Nanobody mutations against a phage integrase SAM-like domain

An arginine on one of the target's helices offers a binder both a positive charge and a long side chain to lie against, next to a patch of leucine and isoleucine. The target is the phage integrase N-terminal SAM-like domain-containing protein from Marinilabiliaceae. All structures and outcomes here are computed, and none is measured.

Target sequence: MRKKTSLTIVERAMVLVPEFKSRAVKLEHQVVLRGQSASTLNNYIRRIALFVIHFEKLPEQVSEDEINEYLVALARDPKAPSRSSFKHMVYGLRYYYRLLGMNKKAIALPSLKQDTKLPIVLNQQELKMLFAV

Starting nanobody sequence: QVQLVESGGGLVQPGGSLRLSCAASGFTFSEYAMYWVRQAPGKGPEWLSHMRGPESNPKYTDSVKGRFTISRDNAKNTLYLQMNSLKPDDTAVYYCVAYEKLYPEIEYWGQGTQVTVSS

A model of the two together, with the target as the first chain:
Amino acid sequence: MRKKTSLTIVERAMVLVPEFKSRAVKLEHQVVLRGQSASTLNNYIRRIALFVIHFEKLPEQVSEDEINEYLVALARDPKAPSRSSFKHMVYGLRYYYRLLGMNKKAIALPSLKQDTKLPIVLNQQELKMLFAV
Amino acid sequence: QVQLVESGGGLVQPGGSLRLSCAASGFTFSEYAMYWVRQAPGKGPEWLSHMRGPESNPKYTDSVKGRFTISRDNAKNTLYLQMNSLKPDDTAVYYCVAYEKLYPEIEYWGQGTQVTVSS
């Protein structure tokens, strides 16, 4: 069945969470101030909008445990529309938190620099055991 | 094959009631968020109400709070909208819309059912 009307992903997020509009404006300002392109803004804001639709909350209103469960679900879902859904969501959330000054939340996200999957969490647990931090 | 089939629309006088149904098939119903969206002629879509996967915690837009009640029966793969105290402004095509839990860019729309409220 053809759909009669469609909203963009960003528009849907703003309908579900009206406060998201103010966050989108803040992100736009930071992208401009850092000299980044409109396509950089569009890519990141779309990822955050998908997150907002899923939780019906702003990212700063979602607990670390809930975010981790969601990211694990994205990483392991065989029905994912893209293999990179997990990776792009982590990048989008990190971008959001850092640009809005929420550095502790950005640091809490999984590391992707080694291009490894969920084993990074296990590596951190192993380091904690060895150094008794 | 995914299908959403709305039913229960019709002509009703102001102050009347209708109950819309949406029969779903082709996907795991409890894994999808279910929405009622209406569109009056010449206007954009209006998101009225939705439920996430559970049969609890409905949400409503202000214009229908207290008059409309959304519910879902996950055992029957069916979404409902009980519409009471109908007004001429409620005249529209009413759509059932399903959004996938993890990938909300995946959406399915029914063909819609006409609701007409007039004297």

Numbering runs sequentially along each chain, not by an antibody scheme. Each trial mutates the incumbent, the best nanobody so far, and is compared with it.

Trial 1 makes Y103F in CDR3, where tyrosine touches target Leu74, Ala80 and Pro81 and hydrogen-bonds to Asp77. The mutation is predicted to improve binding and is kept. Phenylalanine gives up the hydrogen bond, retains the packing and adds target Lys79, suggesting that the ring matters more than the hydroxyl.

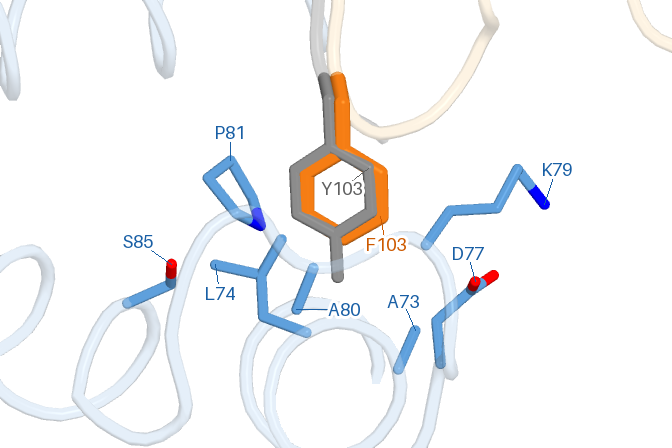
Y103F beside target Leu74, Asp77, Lys79 and Pro81, with the old side chain gray, the new one orange and target residues blue. These views use one predicted model apiece and draw its polar contacts as dashes; only those that persist from model to model count as bonds in the text.

Trial 2 combines Y35R/Y99F/F103R/E107D. The original residues respectively graze target Leu16, touch Arg12, cover the Leu74–Pro81 patch and graze Ser6. The set is predicted to impair binding severely. Despite new salt bridges, binder Arg35 sits near target Arg12 and binder Arg103 near target Lys79, so repulsion and lost ring packing may contribute.

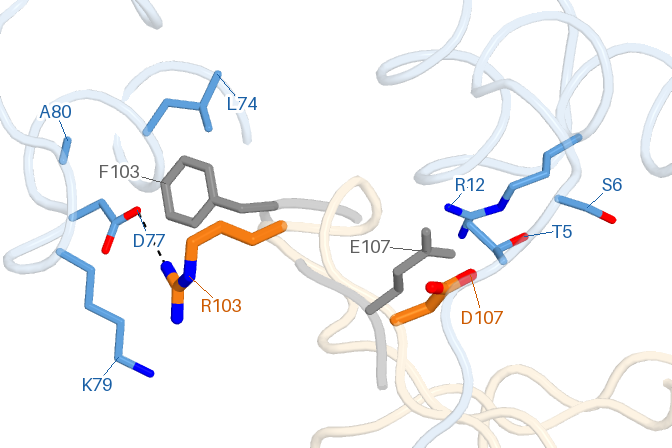
F103R/E107D with target Arg12, Asp77 and Lys79.

Trial 3 tests K101R in CDR3, where the backbone hydrogen-bonds to target His54. Predicted binding is essentially unchanged, and the incumbent stays. Arginine keeps the bond, which needs no particular side chain.

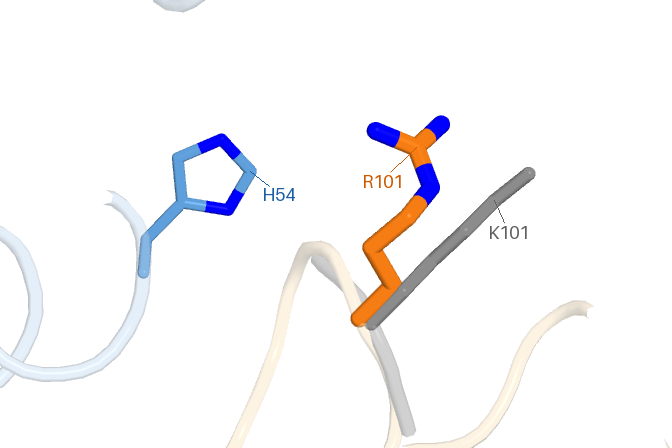
K101R beside target His54.

Trial 4 makes R52N/E100Q/K101L/P104M. In the binder, Arg52 of CDR2 pairs with target Glu56, Glu100 pairs with Lys79, Lys101 bonds to His54, and Pro104 contacts Arg12, Leu50 and Ile53. A large loss of binding is predicted, with no reliable docking model. New contacts cannot be read, though losing salt bridges and a loop-stiffening proline could be costly.

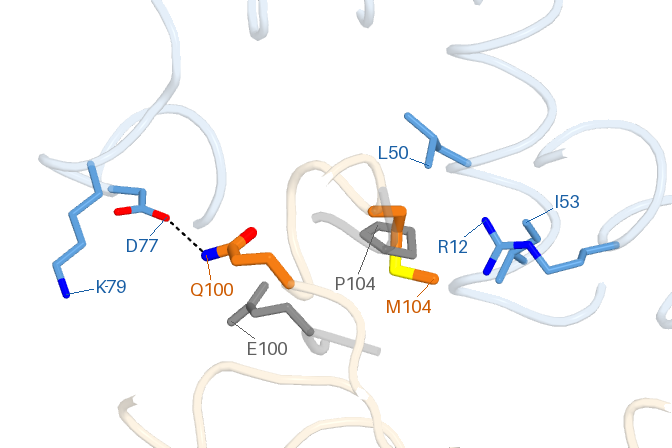
P104M/E100Q with target Arg12, Leu50, Ile53 and Lys79.

Trial 5, Y99E/F103Y/P104L/E105M, replaces CDR3 residues that touch target Arg12, Leu50, Ile53 and the Leu74–Pro81 patch. It is predicted to impair binding greatly, and the model cannot place the nanobody with confidence. No single cause can be identified.

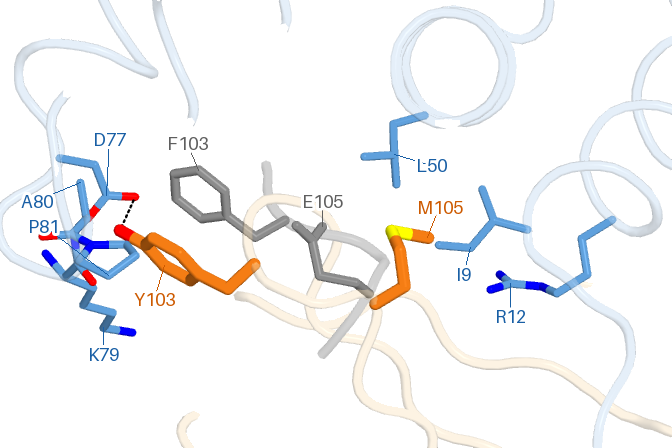
F103Y/E105M with target Leu50, Asp77 and Pro81.

Trial 6, R52N/E100R/F103M/P104S, changes the partners of target Glu56 and Lys79, along with the ring on Leu74 and the proline on Leu50 and Ile53. Predicted binding falls sharply. Binder Arg100 pairs with target Asp77, but Met103 touches only Leu74 and Ser104 trades packing for a hydrogen bond to Arg12. The polar gains apparently cannot replace the nonpolar contact.

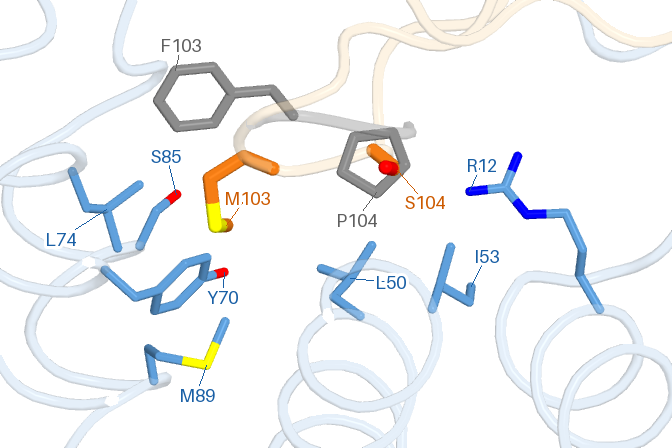
F103M/P104S with target Arg12, Leu50, Ile53 and Leu74.

Trial 7, E31D/G53S/E55D/F103Y, alters three CDR1 and CDR2 residues without steady contacts, plus the ring on target Leu74. This is predicted to impair binding. Binder Asp31 gains a salt bridge to target Lys79, while Tyr103 bonds to Asp77 again and loses Lys79. The result agrees with trial 1, although the tyrosine is not isolated here.

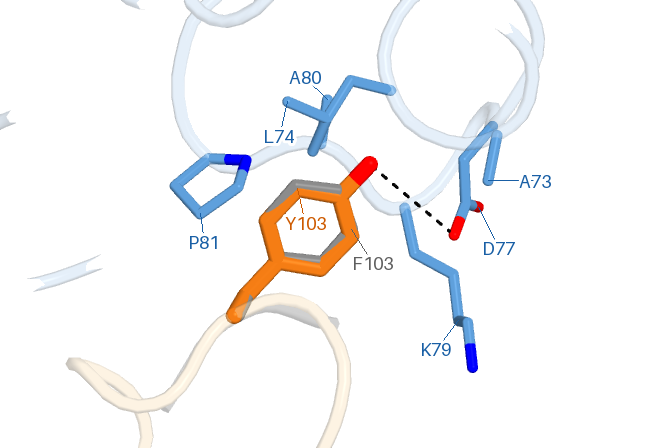
F103Y with target Leu74, Asp77, Lys79 and Pro81.

Trial 8 makes L102R in CDR3, where leucine nestles against target Tyr70, Ala73, Leu74 and Asp77. The mutation is predicted to impair binding. Arginine forms a salt bridge with Asp77 but leaves Tyr70 and Leu74, so this site probably suits a hydrophobic side chain better.

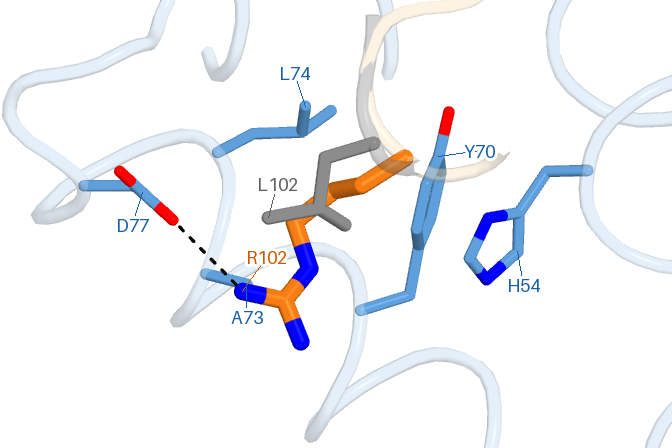
L102R with target Tyr70, Ala73, Leu74 and Asp77.

Trial 9 combines Y35S/R52K/Y99M/K101G, at positions respectively contacting target Leu16 (lightly), Glu56 and His54, Arg12, and His54. Together they are predicted to impair binding heavily. The His54 bonds survive, but binder Lys52 and Lys59 form no salt bridge to target Glu56, and Met99 only grazes Arg12. These losses may add up.

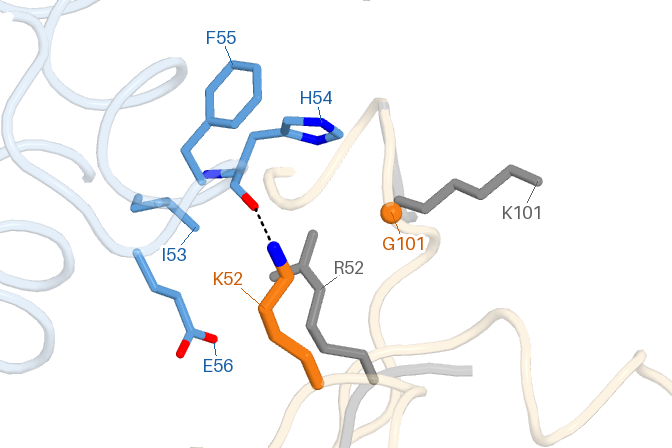
R52K/K101G with target His54 and Glu56.

Trial 10 makes M34A/E55D/E100D/K101T. Binder Met34 and Glu55 lack steady contacts, Glu100 pairs with target Lys79, and Lys101 bonds to His54. The combination is predicted to improve binding and becomes the incumbent. Binder Asp100 only brushes Lys79 and Thr101 keeps its bond, while Arg52 and Lys59 gain hydrogen bonds to the backbone of target Ile53 and Leu16. CDR2 may sit better, but no single mutation can be credited.

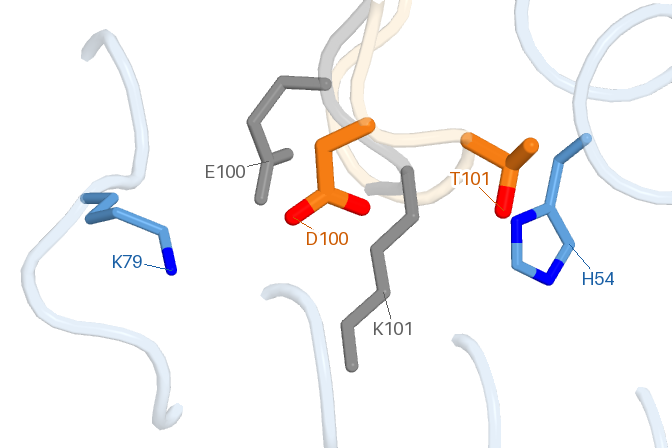
E100D/K101T with target His54 and Lys79.

Trial 11 tests Y35I in CDR1, where tyrosine now grazes target Arg12. Weaker binding is predicted. Isoleucine makes no steady contact, and framework Gln39 loses target Lys4 and Thr5, hinting that the tyrosine helps position the binder.

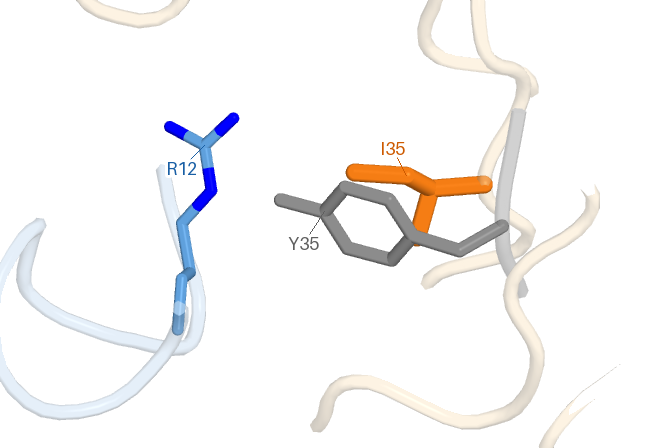
Y35I near target Arg12.

Trial 12 makes Y99F in CDR3, where tyrosine now rests on target Ile53. This small change is predicted to impair binding severely. Phenylalanine keeps Ile53 and adds Arg12, while binder Lys59 loses target Leu16 and Glu105 loses Leu50. The hydroxyl appears important, but the contacts do not explain why.

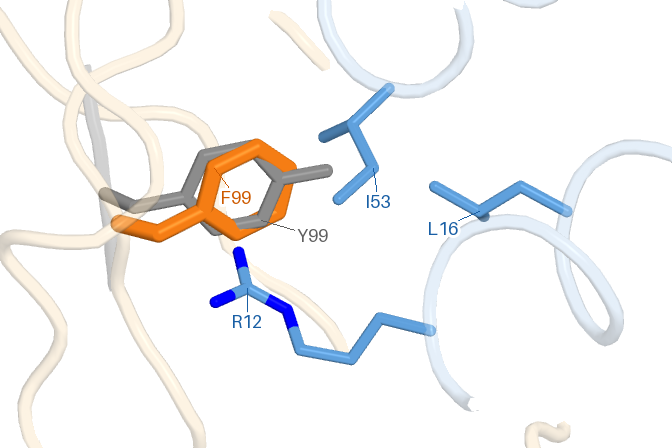
Y99F with target Arg12, Leu16 and Ile53.

Trial 13, D100E/T101D/F103H/E107Q, changes CDR3 residues that respectively brush target Lys79, bond to His54, cover the Leu74–Pro81 patch and pair with Arg12. The set is predicted to impair binding. Binder Glu100 regains its salt bridge, but His103 loses target Leu74, Lys79 and Pro81, and Gln107 reduces the Arg12 salt bridge to a hydrogen bond. Either loss could contribute.

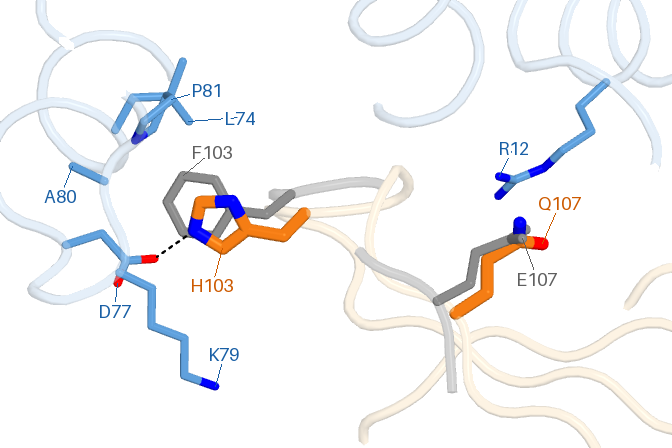
F103H/E107Q with target Arg12, Leu74, Asp77 and Pro81.

Trial 14 introduces A33P at a CDR1 position with no steady contact. Predicted binding holds about level, and the mutation is not kept. Proline also stays off the target, which probably explains the tolerance.

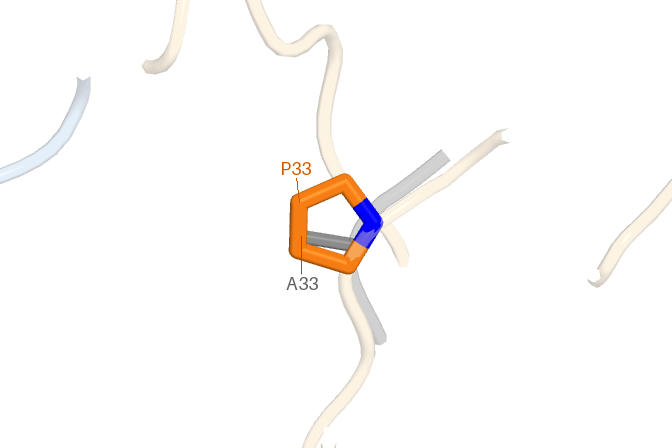
A33P, with no target residue close enough to be drawn.

Trial 15 combines K59R/Y99V/F103Y/I106V. Binder Lys59 bonds to target Leu16 and Glu56, Tyr99 touches Ile53, Phe103 covers the Leu74–Pro81 patch, and Ile106 grazes Lys79 and Pro81. The model predicts a steep loss of binding. Binder Arg59 keeps Glu56 but loses Leu16, Val99 leaves Ile53, and Tyr103 loses Lys79. Earlier single mutations make positions 99 and 103 plausible causes.

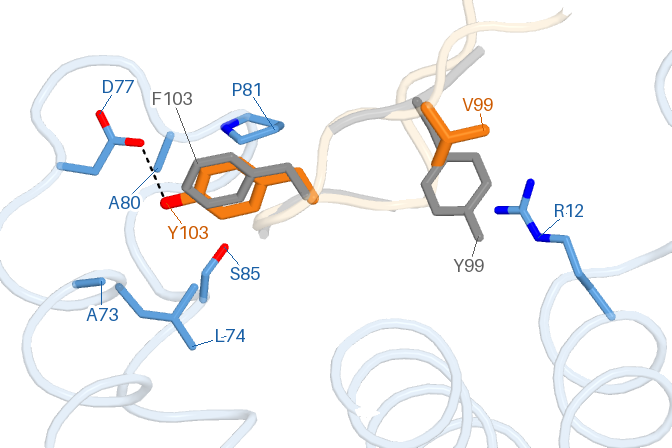
F103Y/Y99V with target Arg12, Leu74, Asp77 and Pro81.

Trial 16 tests T101L, where threonine bonds through its backbone to target His54. The mutation is predicted to leave binding about the same and is not kept. Leucine preserves the bond, again suggesting that the side chain is secondary.

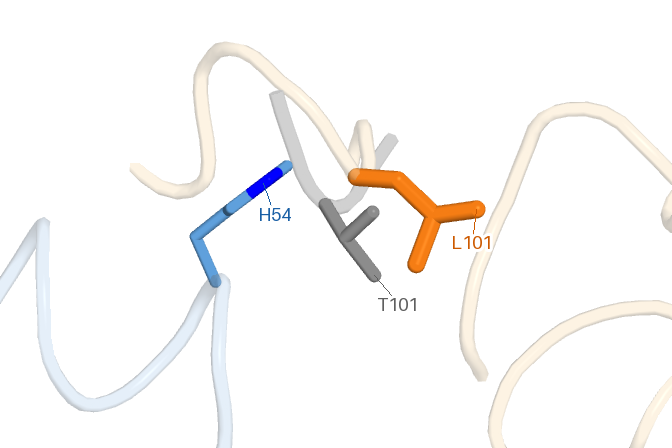
T101L beside target His54.

The best design comes from trial 10 and carries M34A/E55D/E100D/K101T/Y103F. It is predicted to bind better than the starting nanobody, and its interface is modelled with confidence.

Final sequence: QVQLVESGGGLVQPGGSLRLSCAASGFTFSEYAAYWVRQAPGKGPEWLSHMRGPDSNPKYTDSVKGRFTISRDNAKNTLYLQMNSLKPDDTAVYYCVAYDTLFPEIEYWGQGTQVTVSS

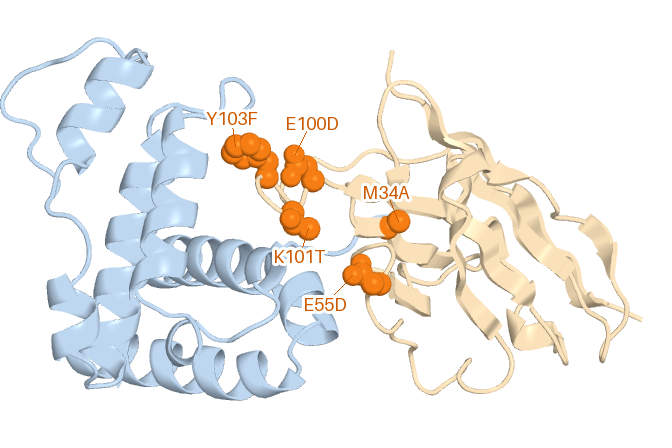
The final complex, with the target pale blue, the binder pale orange and side chains that differ from the start as orange spheres.

The predictions favor a hydrophobic CDR3 tip, with binder Leu102 against target Tyr70, Ala73 and Leu74, and Phe103 across Leu74, Lys79, Ala80 and Pro81. They also favor tyrosine at binder positions 35 and 99. Binder Pro104 on target Leu50 and Ile53 appears worth keeping, although it is never changed alone. Position 101 bonds to target His54 through its backbone and tolerates varied side chains.

Around this core, the favored model pairs binder Arg52 and Lys59 with target Glu56, and binder Glu107 with target Arg12. Framework Gln39, Pro45, Trp47 and Trp109 hold the target's Lys4–Leu7 segment. These contacts are not tested singly. The predictions argue against removing the Tyr99 hydroxyl and against trading nonpolar packing for a polar bond to target Asp77, and they suggest caution with positive charges beside target Arg12 or Lys79.